# Tuning a minibinder against the ClpP protease subunit

The target was the ATP-dependent Clp protease proteolytic subunit (ClpP): MNLIPSVVEKSSDGERAYDIYSRLLKDRIIILSGEIDDNLANSIVAQLLYLDSLNHDPINLYINSPGGSITAGMAIYDTMNYIKSKVSTICIGMAASMAAFLLSSGEKGMRFILPNGEVMIHQPLGGAQGQATEIKIAAERILKLKEKLNKILSENTGQSLEKISHDTERDYFLSADEALEYGLIDKILKN

The starting design was a 90-residue minibinder: DEDYIILKLALRLIFPADPEKYEEYEEVFDRILEKNKDVRFRIVGFSVGDGVIQFEIGNREYTISVDMSAEEVEALLKEAVESDRRRRRR

Predicted starting complex, target first:
Amino acid sequence: MNLIPSVVEKSSDGERAYDIYSRLLKDRIIILSGEIDDNLANSIVAQLLYLDSLNHDPINLYINSPGGSITAGMAIYDTMNYIKSKVSTICIGMAASMAAFLLSSGEKGMRFILPNGEVMIHQPLGGAQGQATEIKIAAERILKLKEKLNKILSENTGQSLEKISHDTERDYFLSADEALEYGLIDKILKN
Amino acid sequence: DEDYIILKLALRLIFPADPEKYEEYEEVFDRILEKNKDVRFRIVGFSVGDGVIQFEIGNREYTISVDMSAEEVEALLKEAVESDRRRRRR
């Protein structure tokens, strides 16, 4: 469980206690950590919408995730593009699969990685068994998802669709320097 | 044939960056199945992550994978067809 630190903030109105994540949220910092599922995506979407309702200053989305569900990840992606606030993305530790996709989808010029961060890209996974019609529907859906995600990744990185398709055929791991050169991020944060 | 359409889709999902490779496999299936129209062929499933396609020839299930050469796939299909014909003669 749960070892979420608490902080106490004093002001002219008295004292307020926050868990550390709520306190960071007050500063427009969102932590995307762990596998991306519907529950995580809904939490991130709610935080994005909430911050956007307060003002339109940049939001800082820190990403440390192996990826997860494509539909959950697309909910976050669409929200990042829907809101008026610009979203800066910062990779800490790892951004893999859908998390790498989200990392590359931050505001251009505001996509960052810490020096020992790692990025991994690969094609949508999936499969089907059963009746022929069901298998066909699943295969066509996976192909359409692949085409959509590869187009966005191509736009985000400046790499051709052909290169994206080739590099993502299997797991493709990139160091911070390699991710910068590939166009997945804009700057390595060194201080 | 719907099963053949599914095979082509699955091959393209498994080998997305290599049209010559999935076309090579398509050609092998085309050649073997066209010469053996009496053989029942049905797609059972596929997995992009595992890089496999599962299918039936007759009533027996077979698997091909991205690690197999076209020659290995051809050999498997030829044996599957011959095995089915031996069984049907009884």

The site combined an extended target segment, Q123 to G130, with the helix that followed it and a patch around S165 to E169. The binder's first helix lay along the target helix, while its first strand and the adjoining loop formed backbone hydrogen bonds with the extended segment. Throughout, residues numbered above 90 belong to the target and the rest to the binder.

Every structure and binding outcome here was computed, and none came from an experiment. Each variant was built on, and compared with, the best design so far, called the reference.

## 1. I6H+G49N

I6, in the binder's first helix, rested against target A132, I135 and K136, while loop residue G49 grazed L125 and G126. Per the model, binding after I6H+G49N moved sharply downward, and the starting design remained the reference.

The variant could not be placed reliably on the target. A polar imidazole may have suited the nonpolar surface around I135 poorly, though G49N could also have contributed.

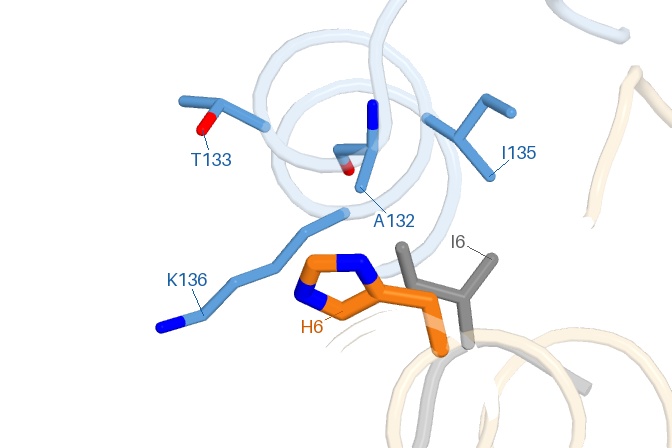
I6H is shown near target A132, T133, I135 and K136, with the old side chain gray, the new one orange and target residues blue. The close-ups each come from a single predicted structure, whose polar contacts are dashed; only those that persist from model to model count as bonds in the text.

## 2. L13F+V66M

Binder L13, further along the helix, nestled against target A139, I142 and L143, and loop residue V66 brushed R170. When introduced into this binder, L13F+V66M was predicted to impair binding severely, and it was dropped.

No dependable binding geometry emerged. Since V66 was peripheral, the likelier cause was a rigid ring crowding the space that leucine had filled.

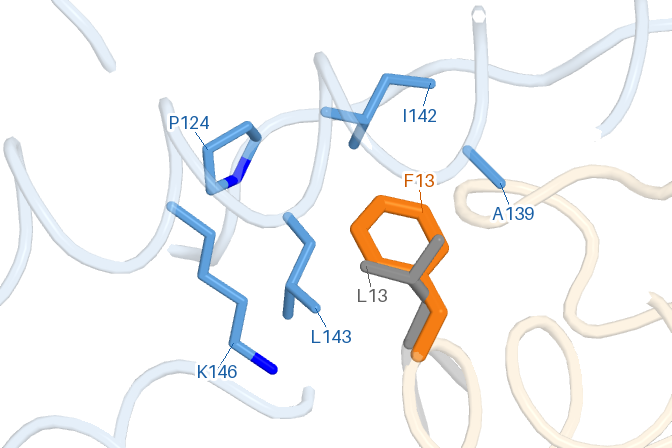
L13F is shown with target P124, A139, I142, L143 and K146.

## 3. P16N+F46Q

Binder loop residue P16 touched target K146 and E169, and its backbone hydrogen-bonded to S165. F46, in the first strand, paired its backbone with A128 and contacted G127, A128, I135, A139 and I142. Under P16N+F46Q, predicted affinity moved far downward, so the reference stood.

The modelled complex was too uncertain to read. Glutamine plausibly put an unsatisfied amide into a hydrophobic patch, and losing proline may also have loosened the loop.

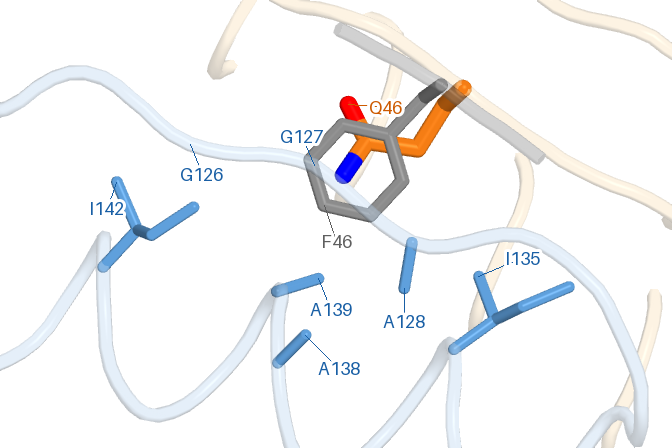
F46Q is shown with target G127, A128, I135, A139 and I142.

## 4. I6V

Binder I6 lay against target A132, I135 and K136. Where I6V was made, computed affinity climbed, and the variant became the reference.

V6 kept the same partners, and binder I43 gained contact with A132. Valine is nonpolar and branched like isoleucine but one carbon smaller, which may have let the binder's helix and strand settle more closely around the target helix.

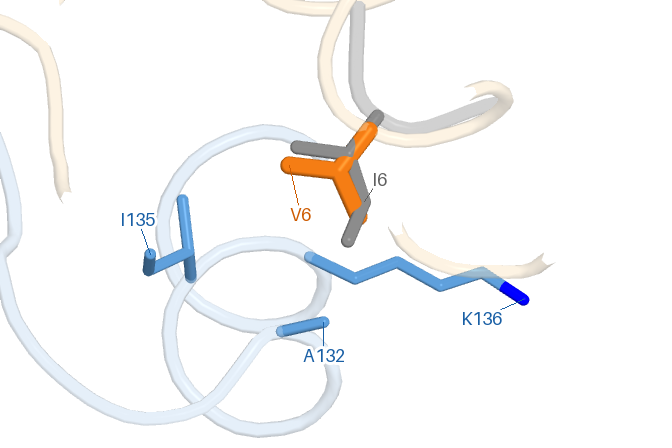
I6V is shown with target A132, I135 and K136.

## 5. D3N+L13R

Binder D3, near the start of the helix, only skimmed target A132, whereas L13 sat against A139, I142 and L143. For the D3N+L13R variant, predicted affinity fell steeply, and neither mutation was kept.

N3 remained marginal. R13 hydrogen-bonded to Q123 and the P124 backbone and still touched I142, but it left A139 and L143. Elsewhere, binder L9 reached K136 and A17 reached S165. The new bonds probably could not repay the cost of losing hydrophobic contact and partly burying a charge.

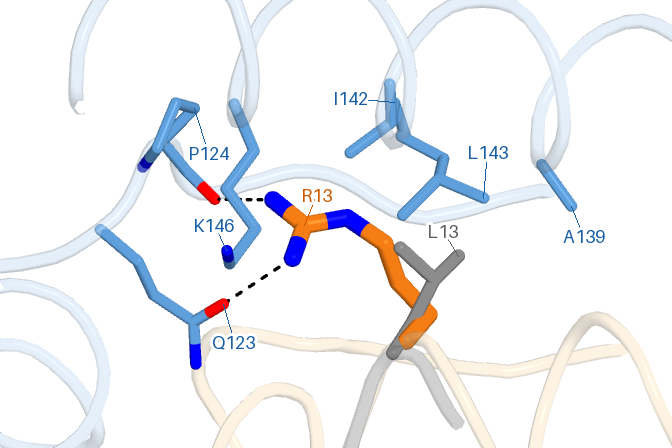
L13R is shown with target Q123, P124, A139, I142 and L143.

## 6. A10V+P16Y

Binder helix residue A10 had no steady target partner, and P16 lay against K146 and E169. The predicted binding outcome for A10V+P16Y was a gain, and both mutations joined I6V in the reference.

Y16 spread across L143, K146, E147 and S165, giving up E169, while V10 lightly touched I135 and A139. Binder L9 added K136, F46 added A138, and A17 shifted from H166 to S165. The broad aromatic surface was a plausible source of the gain, though its effect was not separated from that of V10.

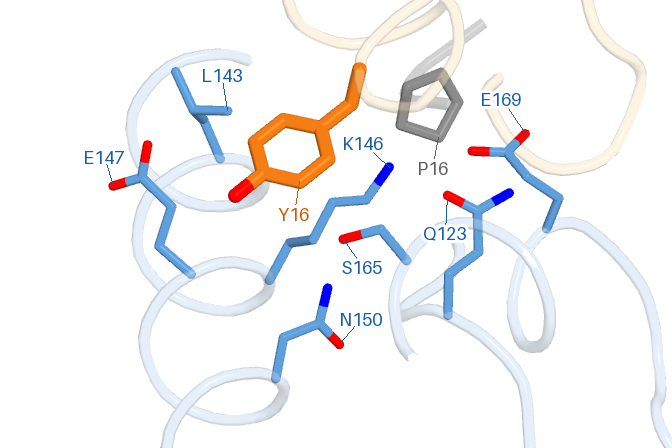
P16Y is shown with target L143, K146, E147, S165 and E169.

## 7. F46L

Binder F46 bridged target strand residues G127 and A128 and helix residues I135, A138, A139 and I142. Per the model, binding after F46L moved neither clearly up nor down, and F46 stayed.

L46 retained the backbone bond to A128 but otherwise leaned only on A139. The lost contacts did not explain the level result. Perhaps a hydrophobic side chain with intact strand pairing was sufficient here.

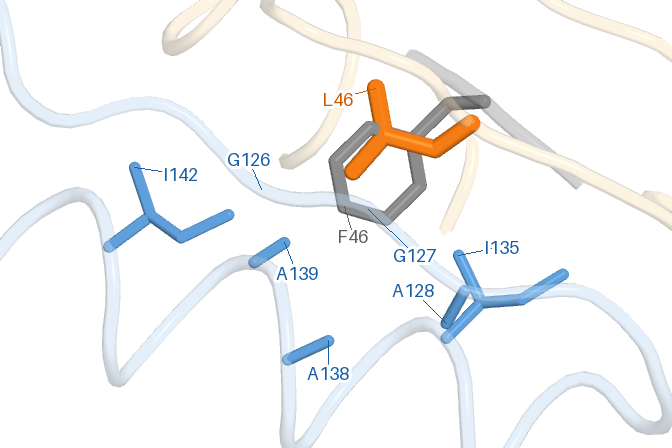
F46L is shown with target G127, A128, I135, A138, A139 and I142.

## 8. L13I+Y16R

Binder L13 touched target A139, I142 and L143, and Y16 covered L143, K146, E147 and S165. When introduced together, L13I+Y16R greatly impaired modelled binding, and the reference was unchanged.

I13 lost I142, although its backbone hydrogen-bonded to K146, and R16 kept only K146. Isoleucine's branching near the backbone may have shortened its reach, while arginine traded a ring for a positive charge beside a lysine. Either could have driven the loss.

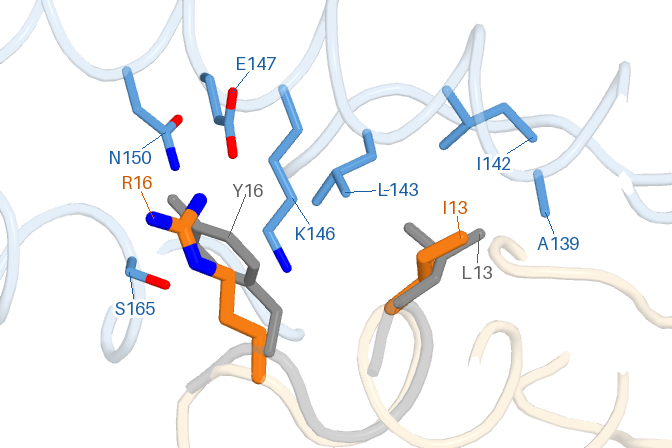
Y16R and L13I are shown with target A139, I142, L143, K146, E147 and S165.

## 9. D3P+Y16F

Binder D3 made glancing contact with target A132, while Y16 rested on L143, K146, E147 and S165. Under D3P+Y16F, expected affinity moved downward, and the pair was set aside.

F16 kept all of tyrosine's partners. P3 had no steady contact, however, binder E2 and V6 both lost A132, and E2 lost its hydrogen bond to T133. This suggested that proline disturbed the start of the helix, although a role for the missing hydroxyl could not be excluded.

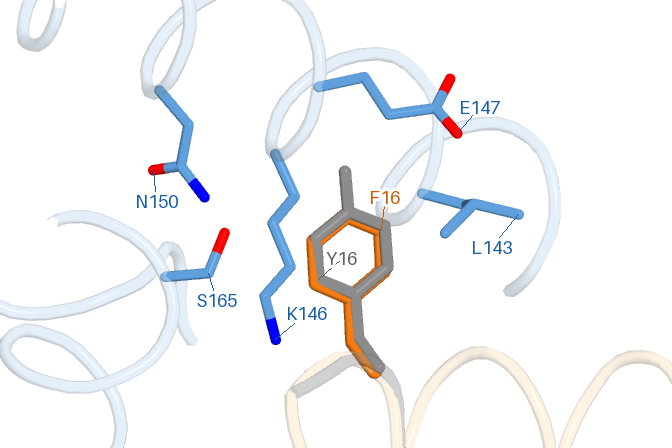
Y16F is shown with target L143, K146, E147, N150 and S165.

## 10. N59D+S83R

Neither N59, in a binder loop, nor S83, in the third helix, touched the target consistently. Where N59D+S83R was made, predicted affinity was essentially preserved, and the reference stayed as it was.

D59 and R83 also lacked steady target contacts, so their new charges presumably lay too far away to matter.

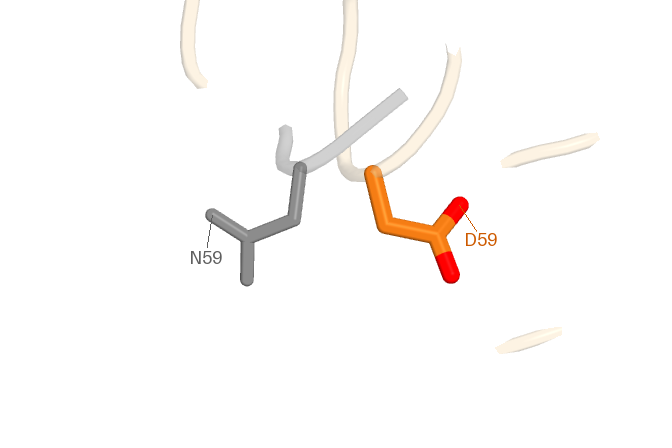
N59D is shown, with no target residue near enough to be drawn.

## 11. I14F+G45H

Binder helix residue I14 grazed target E169, and strand residue G45 brushed A128, Q129 and I135. For the I14F+G45H variant, computed affinity stayed about level, and neither mutation was adopted.

F14 still only grazed E169. H45 lay against Q129 and hydrogen-bonded to the A128 backbone, and binder A17 regained H166, but Q54 lost its hydrogen bond to Q129. One polar interaction may simply have replaced another.

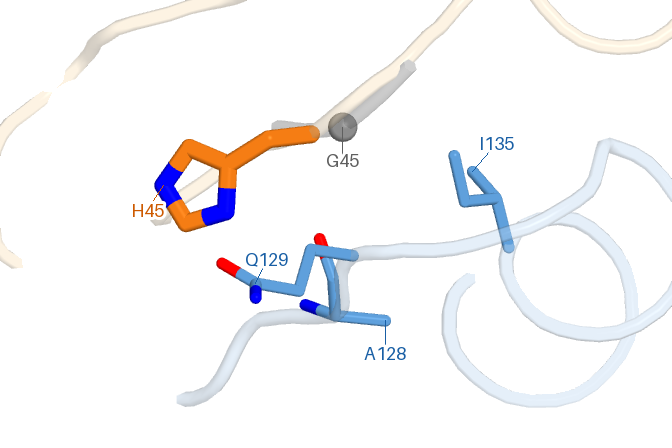
G45H is shown with target A128, Q129 and I135.

## 12. Y16W+F46R

Binder Y16 contacted target L143, K146, E147 and S165, while F46 lay between the target strand and the helix face from I135 to I142. The predicted binding outcome for Y16W+F46R was a large loss, and both were discarded.

The model found no trustworthy arrangement of the complex. Arginine in a hydrophobic patch would be costly, consistent with the variant containing F46Q, but tryptophan might also have been too bulky.

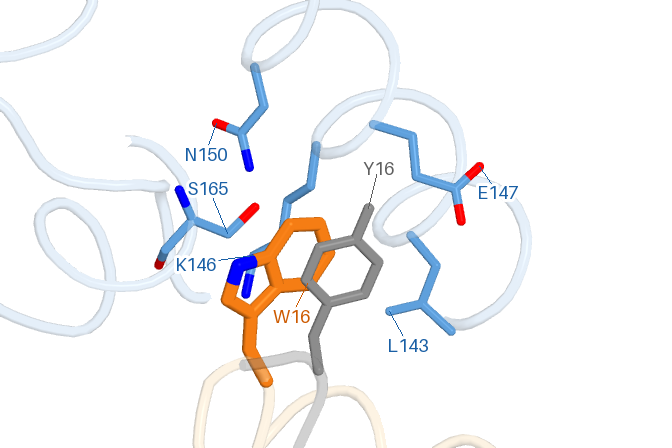
Y16W is shown with target L143, K146, E147, N150 and S165.

## 13. L9K

Binder L9, in the first helix, lay against target K136, A139 and E140. Per the model, binding after L9K moved little either way, and leucine was retained.

K9 lost A139 but kept K136 and E140, forming a salt bridge with the latter. At this partly charged patch, the ion pair seemed to offset the lost nonpolar contact without exceeding it.

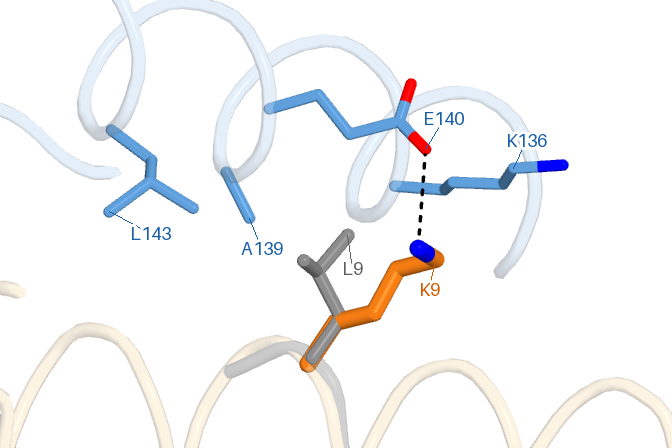
L9K is shown with target K136, A139, E140 and L143.

## 14. I14L+G49E

Binder I14 skimmed target E169, and G49 made only faint contact with L125 and G126. When introduced into this binder, I14L+G49E improved predicted binding, and both mutations entered the reference.

L14 remained marginal, whereas E49 settled against L125 and hydrogen-bonded to the G126 backbone. Glutamate offers both a short nonpolar stem and a hydrogen-bond acceptor, which probably extended the interface along the target's extended segment. A contribution from I14L remained possible.

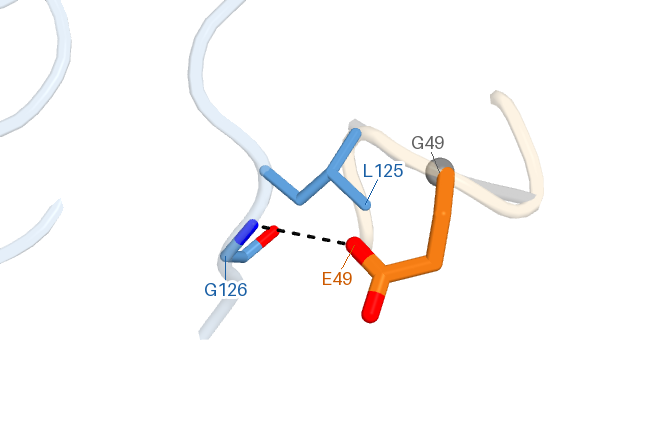
G49E is shown with target L125 and G126.

## 15. D18I+F46L

Binder loop residue D18 had no lasting target contact, while F46 touched G127, A128, I135, A138, A139 and I142. Under D18I+F46L, modelled affinity moved downward, and the reference held.

I18 made no steady contact either. L46 kept G127, A139 and the backbone bond to A128, but lost I135, A138 and I142. Because F46L alone had been roughly neutral, the loss may have come from an unfavorable isoleucine in the loop, or from the ring mattering more in this background.

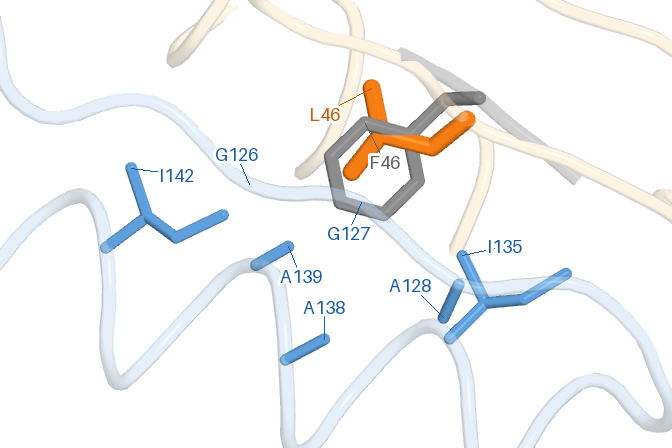
F46L is shown with target G127, A128, I135, A138, A139 and I142.

## The final design and what this target wants

The best design was variant 14, carrying I6V+A10V+I14L+P16Y+G49E. It was predicted to bind far better than the start, and its interface was modelled with confidence.

Final sequence: DEDYIVLKLVLRLLFYADPEKYEEYEEVFDRILEKNKDVRFRIVGFSVEDGVIQFEIGNREYTISVDMSAEEVEALLKEAVESDRRRRRR

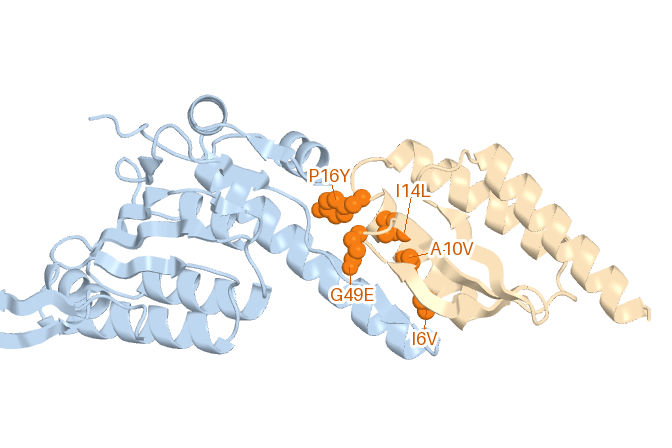
The final complex is shown with the target pale blue, the binder pale orange and side chains that differ from the start as orange spheres.

The predictions favored a binder that paired with the target's extended segment while covering the neighboring helix with well-fitted nonpolar side chains. Binder V44, F46 and V48 supplied backbone bonds to G130, A128 and G126. Position 46 suited a hydrophobic residue, with phenylalanine safer than leucine. In the binder helix, the preferences were compact valine at position 6, facing A132 and I135, and leucine at 13, facing A139, I142 and L143.

Around this core, the predictions favored tyrosine at 16 and glutamate at 49, which arrived alongside V10 and L14 respectively. Position 9 accepted leucine or lysine, and distant charges offered no evident benefit.

The computed losses all came from paired mutations, so the warnings are inferences. They argued against polar or charged residues at 6, 13 and 46, a bulkier or differently branched residue at 13, arginine at 16 beside target K146, and proline at 3.